# Interface mutations in a minibinder against CutC

The target is CutC, a PF03932 family protein from Bacillaceae.

Target sequence: MNHMVKEVCLENDTHVRKAIQFGAQRIELCDNLNVGGTTVSIETCKRVVAMCKENGVTVMALIRCRGGDFIYNEAELREMEASISSFKQFGVDGFVLGCLTPENKLHVPHMRRLLQLVDPQTVTFHMAFDQLASPFEAIDQLSRWRVKRILTHGPHKEIEENLTTLAAYETYADERIVIMPGGGVTKDNASHIAATTGVKELHGTRILW

Starting binder: VTQDEPNAARSKIFLIAHAEAERRAPRGVSRAEFLRILEGVLQELAEDGRFTPVEREAARRLIPFLQR

Here is the predicted structure of the unmutated complex.
């Protein structure tokens, strides 16, 4: 297995030094992992970006103003826009985000607003993807928007039950967009998942240790 | 852009084909074997009169896509 990218999901700055020591190429920076992650404070962002830049590690910032669903009101969306603007100034390398309609479709107006603030090639669409009724349609749309990556667990609770679905996502994406499995991906199962699905990037909290 | 309808047929037919391939696939199937099953399903859908000509053509166009 050659050139596998492993993205480490971190909560605050707690394990940034450990991720660097274990050779992380990229991290996703989150707060409140107990609700699936929220946007970190400005102070945490500044500290983590400084440490990672000194060591050549890419920092992806989660833009998610609260736990719960991905259906945002205007105030929440404006908060997310402000976070993007602030984090760009501190040298964050990319952003992790996703907005849905109440009907479990991509929220086109919200997505366009957020994507206008960033280079779409620095964006990961997060696990909101797993709530979509039409995932292959979404792969097409996210690719048209030139989004770089989709973070997905798949439809079943256990990652091992999702391997054929993840392989289908990878095949359908056809290098237009990166399919990155997460949730239950660890150092012990990473090689098997990559071999079985054909994906080239993986995401996990325990993916390096 | 003028490609929306063919893309909708493509994503719809792939969703149907994937669901059927999942039902046929044995537990623990390899990636290569799964893709062969999926290809076989697409070949069946390409000739299935229950789908529109556009949908059948989408199935036909997806087959070489799996063979790369």
């Amino acid at each position: 297995m050659n050139h596998m990218v492993k993205e480490v999901c971190l909560e605050n700055d707690t394990h940034v030094r450990k991720a660097i020591q274990f050779g992380a190429q990229r991290i996703e920076l989150c707060d409140n992992l107990n609700v699936g992650g929220t946007t970190v404070s400005i102070e945490t962002c500044k500290r983590v970006v400084a440490m990672c830049k000194e060591n050549g590690v890419t920092v992806m910032a989660l833009i998610r103003c609260r736990g719960g669903d991905f259906i945002y009101n205007e105030a929440e969306l404006r908060e997310m826009e402000a976070s993007i603007s602030s984090f760009k100034q501190f040298g964050v390398d990319g952003f992790v985000l996703g907005c849905l309609t109440p009907e479990n479709k991509l929220h086109v107006p919200h997505m366009r607003r957020l994507l206008q603030l960033v280079d779409p090639q620095t964006v990961t669409f997060h696990m909101a993807f797993d709530q979509l009724a039409s995932p292959f349609e979404a792969i097409d749309q996210l690719s048209r928007w030139r989004v770089k990556r989709i973070l997905t667990h798949g439809p079943h609770k256990e990652i091992e039950e999702n391997l054929t679905t993840l392989a289908a996502y990878e095949t359908y994406a056809d290098e237009r967009i990166v399919i990155m499995p997460g949730g239950g991906v660890t150092k012990d199962n990473a090689s098997h998942i990559a071999a079985t699905t054909g994906v080239k990037e993986l995401h996990g909290t325990r993916i390096l240790w | 852009v003028t490609q929306d309808e063919p893309n909708a047929a493509r994503s719809k037919i792939f969703l149907i084909a994937h669901a059927e391939a999942e039902r046929r696939a044995p537990r623990g199937v390899s990636r290569a074997e799964f893709l062969r099953i999926l290809e076989g399903v697409l070949q069946e859908l390409a000739e299935d009169g229950r789908f529109t000509p556009v949908e059948r053509e989408a199935a036909r166009r997806l087959i070489p896509f799996l063979q790369r």

All structures and effects on binding are computed, not measured, and reflect how a structure prediction model judges each interface.

## Contacts across the three binder helices

Design 1 changes binder arginine 31 to aspartate. In helix 2, the arginine lies against target Thr196, Thr197 and Gly198 and hydrogen-bonds to the Thr197 backbone. The design ranks far lower than its parent, the starting binder, and a parent is replaced only when outranked. No reliable pose emerges, perhaps because aspartate lacks arginine's reach and hydrogen-bond donors.

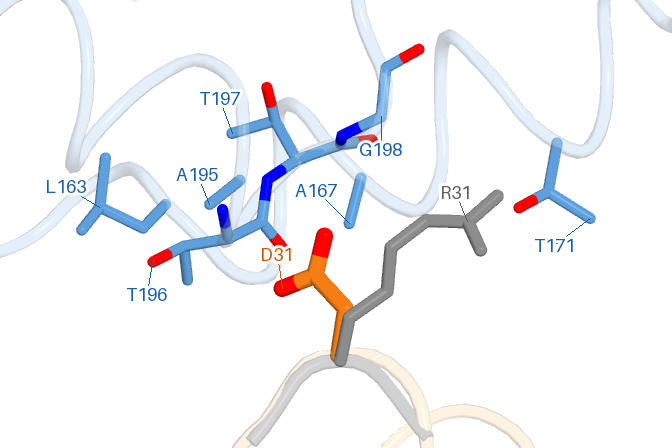
Arginine 31 (gray) to aspartate (orange), overlaid on the parent's pose, with target residues including Thr196, Thr197 and Gly198 in blue. Throughout, dashed lines are the polar contacts of just the one model drawn; a bond that most other predictions lack is treated as absent in the text.

Design 2 combines phenylalanine 14 to tryptophan with phenylalanine 65 to lysine. Phe14 in helix 1 contacts target Phe136, Ala168 and Tyr172, while Phe65 in helix 3 meets target Tyr172 and Asp174. Computed binding goes down sharply, and the binder's placement becomes uncertain. Crowding by tryptophan or loss of the ring at 65 could be responsible.

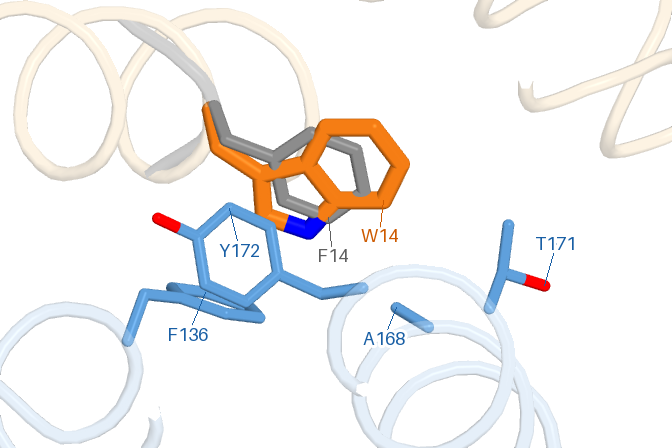
Phenylalanine 14 to tryptophan, with target Phe136, Ala168, Thr171 and Tyr172.

Design 3 mutates only phenylalanine 65 to tyrosine, at the ring touching target Tyr172 and Asp174. It ranks far below the parent and has no dependable pose. The added hydroxyl may lack room or be costly to bury.

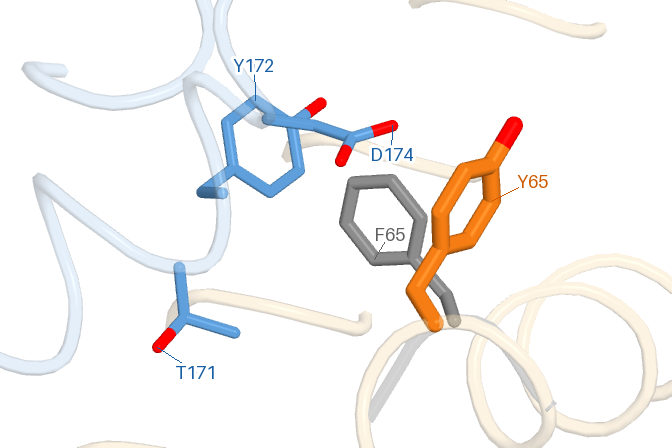
Phenylalanine 65 to tyrosine on the parent's pose, with target Thr171, Tyr172 and Asp174.

Design 4 changes serine 11 to valine in helix 1, where the serine adjoins target Phe136 and Glu137. Computed binding falls steeply, leaving the contacts unresolved. Valine is nonpolar and branches close to the backbone, which may suit this partly polar spot poorly.

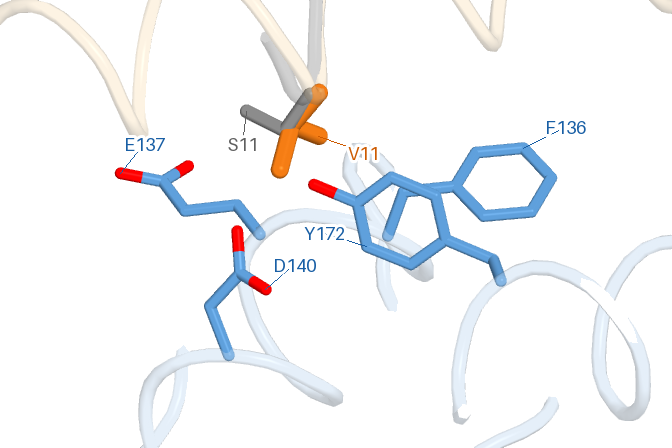
Serine 11 to valine on the parent's pose, near target Phe136 and Glu137.

In design 5, the mutation is histidine 18 to arginine. This helix 1 histidine rests against target Phe136, Thr165 and Ala168. The design ranks much lower and cannot be placed reliably. A long, charged chain plausibly fits this uncharged patch less well than a compact ring.

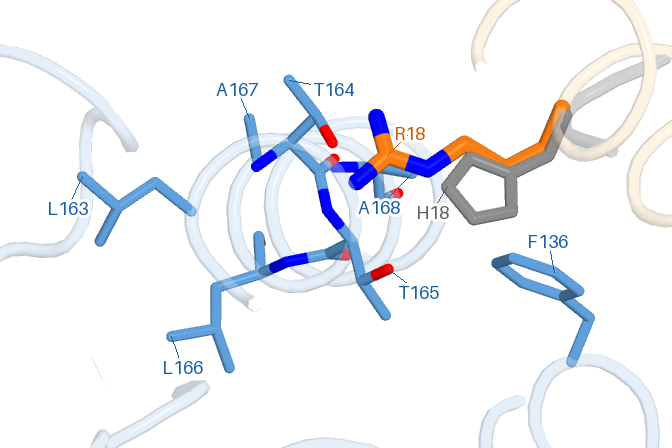
Histidine 18 to arginine on the parent's pose, near target Phe136, Thr165 and Ala168.

Design 6 pairs arginine 10 to methionine with phenylalanine 34 to serine. Arg10 in helix 1 touches target Tyr172 and sits near the like charge of target Arg176; Phe34 in helix 2 contacts target Thr164. Computed binding goes far down, with no clear pose. Any relief of repulsion may be outweighed by lost aromatic packing, though neither mutation is tested alone.

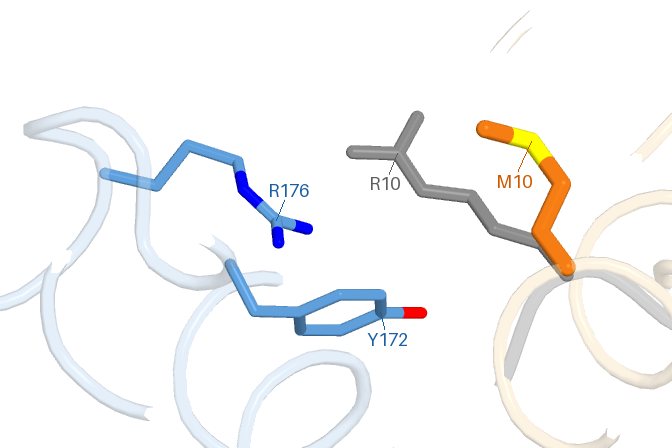
Arginine 10 to methionine on the parent's pose, with target Tyr172 and Arg176.

Design 7 changes leucine 15 to arginine and arginine 31 to histidine. Leu15 in helix 1 leans on target Phe136, and Arg31 engages target Thr196 through Gly198. The result ranks far lower, and its interface is undefined. Charge at a hydrophobic contact, shorter reach at 31, or both could explain this.

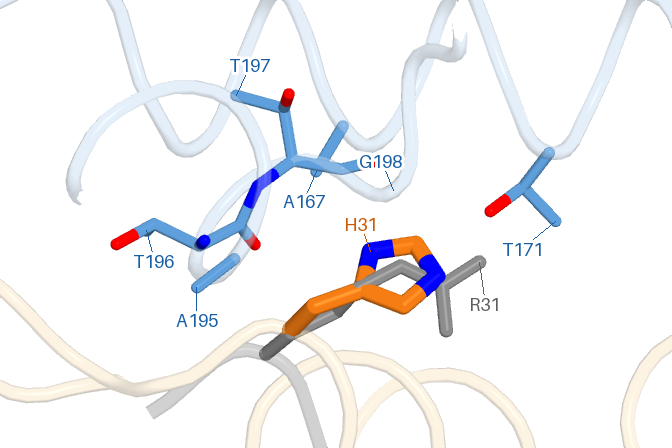
Arginine 31 to histidine, near target Thr196, Thr197 and Gly198.

Design 8 alters helix 1 through histidine 18 to glutamate and glutamate 22 to threonine. His18 contacts target Phe136, Thr165 and Ala168, and Glu22 hydrogen-bonds to target Thr164 and Thr165. A large drop in computed binding follows, without a trustworthy pose. The ring is gone, and threonine may be too short to keep those hydrogen bonds.

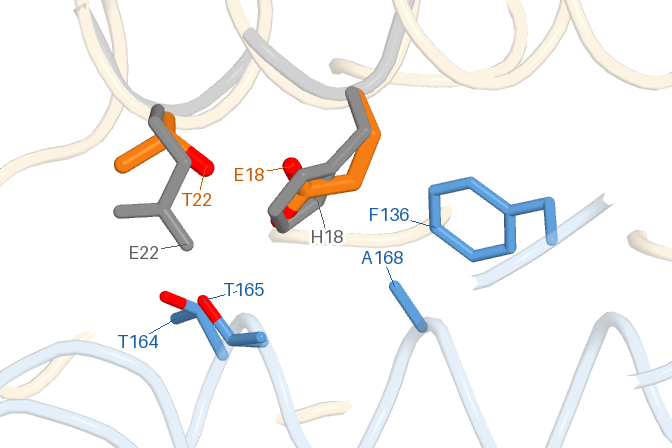
Histidine 18 to glutamate and glutamate 22 to threonine on the parent's pose, with target Phe136, Thr164, Thr165 and Ala168.

Design 9 combines phenylalanine 14 to glutamate with phenylalanine 34 to arginine. The first ring sits among target Phe136, Ala168 and Tyr172, the second against target Thr164. It ranks far beneath the parent, with no settled placement. Exchanging rings for charges probably removes hydrophobic packing, but the two effects cannot be separated.

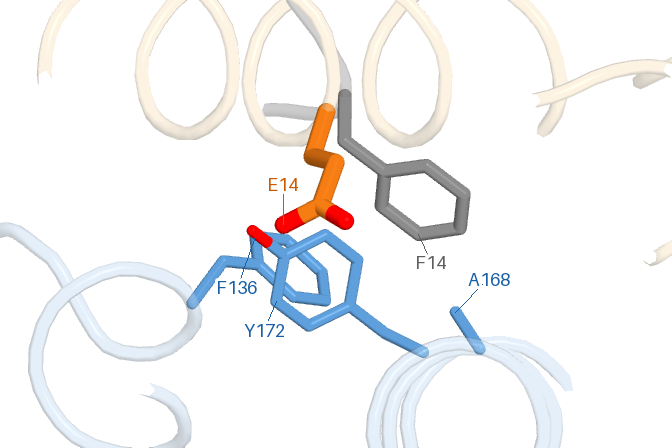
Phenylalanine 14 to glutamate on the parent's pose, with target Phe136, Ala168 and Tyr172.

## Around target Tyr172 and Thr197

Design 10 changes binder arginine 10 to lysine and glutamate 47 to arginine. Arg10 lies on target Tyr172 near target Arg176, whereas Glu47 in helix 2 makes no persistent target contact. This design ranks higher and becomes the parent, carrying both mutations forward. Lys10 only grazes target Tyr172, Arg47 finds no lasting partner on the target, and binder Leu35 loses contact with target Thr171. The contacts do not clearly explain the gain, although weaker repulsion from Arg176 or the change in overall charge might contribute.

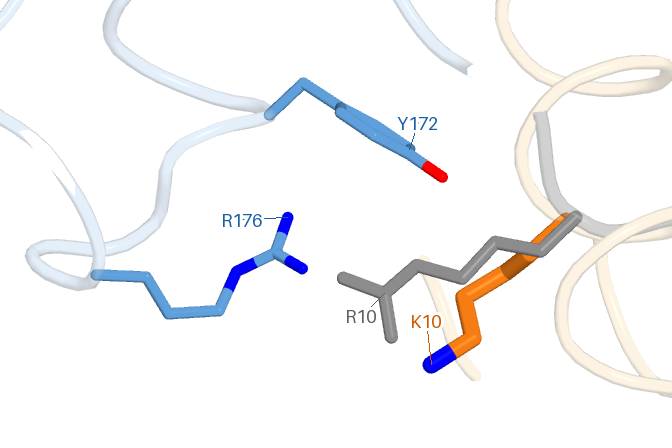
Arginine 10 to lysine, with target Tyr172 and Arg176.

Design 11 mutates arginine 31 to glutamate, at the side chain that still hydrogen-bonds to the backbone of target Thr197. Computed binding goes down heavily, and no reliable complex is predicted. Although longer than aspartate, glutamate presumably cannot donate that bond either.

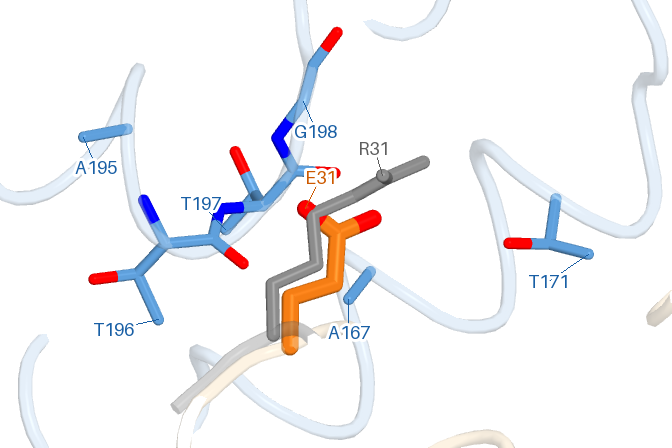
Arginine 31 to glutamate, near target Thr196, Thr197 and Gly198.

Design 12 pairs glutamate 22 to proline with leucine 66 to phenylalanine. Glu22 hydrogen-bonds to target Thr164 and the Thr165 backbone, while Leu66 in helix 3 just brushes target Thr171. The design ranks lower. In a shifted pose, Pro22 has no consistent contact and Phe66 meets target Tyr172. Binder Asn7 reaches target Ser134, and Lys10 gains a salt bridge to target Asp140 and a hydrogen bond to Tyr172. Binder Ser11 loses its contact with target Glu137 and its backbone hydrogen bond to Tyr172, while His18 leaves target Phe136. These losses, with proline's tendency to distort helices, may outweigh the gains.

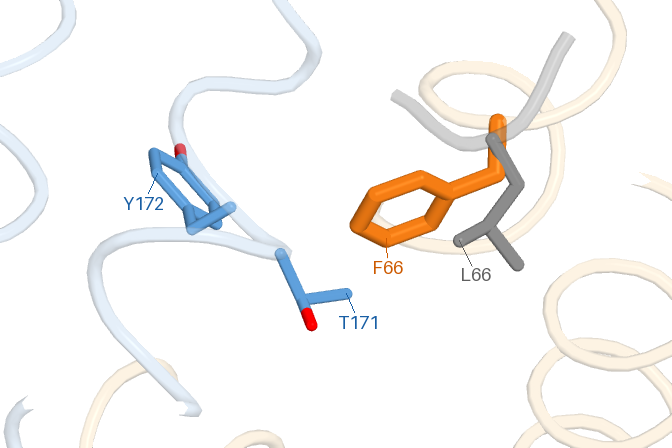
Leucine 66 to phenylalanine, with the parent overlaid on the new pose beside target Thr171 and Tyr172.

Design 13 changes leucine 62 to alanine in helix 3, where the leucine presses against target Tyr172. It ranks much lower, and the pose becomes indeterminate. Alanine probably leaves a gap beside the tyrosine ring or within the binder itself.

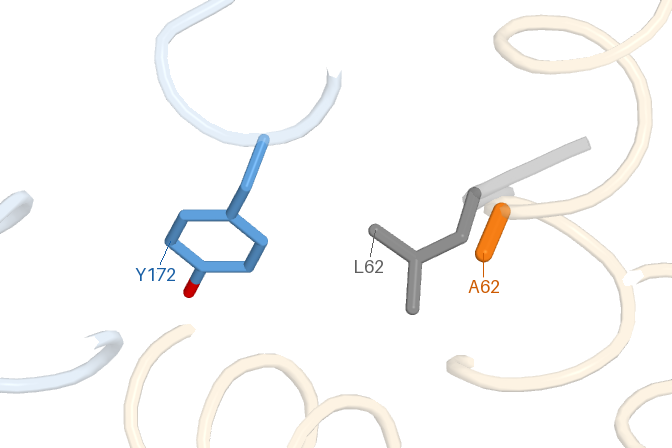
Leucine 62 to alanine, with target Tyr172.

Design 14 mutates arginine 31 to glutamine, again at the contact with target Thr196 through Gly198. Computed binding drops far below the parent's, with no dependable placement. Glutamine can donate hydrogen bonds, so arginine's length or charge seems to matter too.

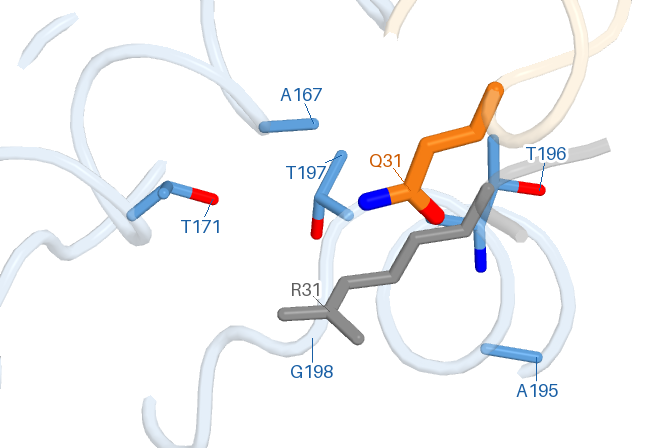
Arginine 31 to glutamine, near target Thr196, Thr197 and Gly198.

Design 15 changes arginine 31 to leucine, against the same stretch of target. It ranks far lower and yields no credible pose. Hydrophobic bulk apparently cannot substitute, and all the replacements tried here are consistent with a need for arginine's long, positively charged side chain.

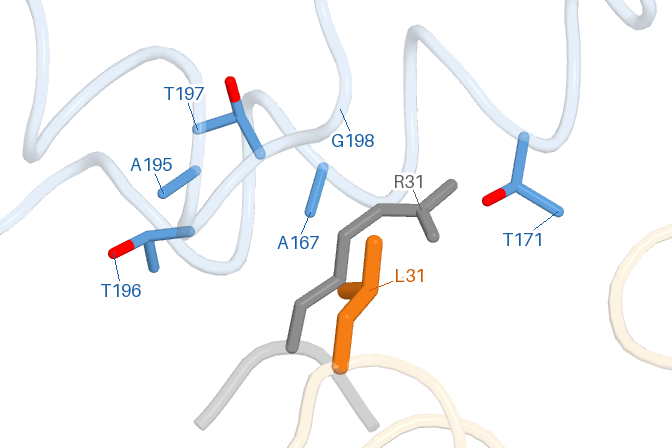
Arginine 31 to leucine, near target Thr196, Thr197 and Gly198.

## Helix 1 beside target Phe136

Design 16 changes binder serine 11 to aspartate. The serine touches target Phe136 and Glu137, and its backbone hydrogen-bonds to target Tyr172. Computed binding goes up greatly, and the mutation is kept. The binder shifts, setting Asp11 against target Pro135 and Phe136. Binder Asp4 gains a salt bridge with target Lys105, and Asn7 meets target Ser134 and Glu137. Meanwhile, binder His18 leaves target Phe136 and Thr165, and Glu22 loses its hydrogen bond to target Thr164. Unlike valine, aspartate keeps this position polar, and repulsion from Glu137 may nudge the helix into a more favorable placement.

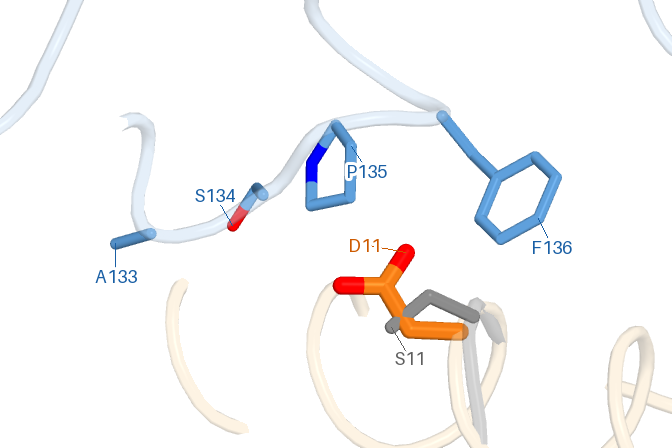
Serine 11 to aspartate, with the parent overlaid on the new pose beside target Ala133, Ser134, Pro135 and Phe136.

## The whole interface

Design 16 is the best overall and ranks far higher than the start. It carries arginine 10 to lysine, serine 11 to aspartate and glutamate 47 to arginine.

Final binder: VTQDEPNAAKDKIFLIAHAEAERRAPRGVSRAEFLRILEGVLQELARDGRFTPVEREAARRLIPFLQR

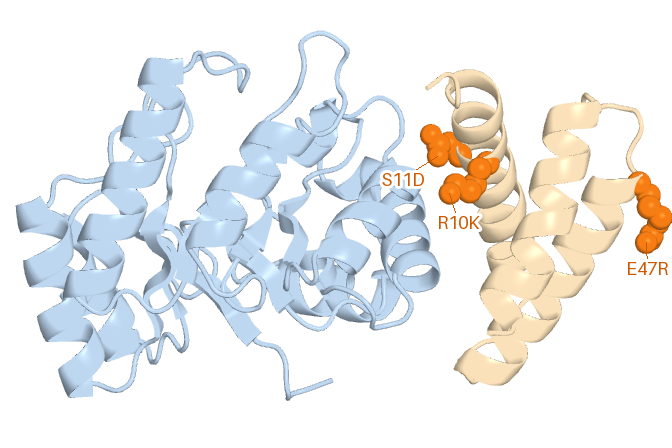
The final complex, with the target pale blue, the binder pale orange and side chains that differ from the start as orange spheres.

The predictions favor a hydrophobic center built around target Phe136 and Tyr172. In the final model, binder Phe14 contacts both rings along with target Ala168 and Thr171. Binder Leu15 lies against target Phe136 and Thr165, and Phe65 against target Tyr172 and Arg176. The compact ring of binder His18 meets target Ala167, Ala168 and Thr171 and hydrogen-bonds to that threonine.

Around this center they favor polar and charged binder side chains: Asp4 paired with target Lys105, Asn7 beside target Ser134, and Asp11 beside target Pro135. Lys10 forms salt bridges with target Glu137 and Asp140 and a hydrogen bond with Tyr172. Arg31 now pairs with target Asp174, although its replacements were all tested before this shift.

The predictions disfavor replacing binder Arg31, trimming Leu62 to alanine, or placing valine at 11, arginine at 18 or tyrosine at 65. Less certainly, since the evidence comes from paired mutations, they also favor keeping Phe14, Leu15, Glu22 and Phe34, and avoiding new charges in the hydrophobic center or proline at 22.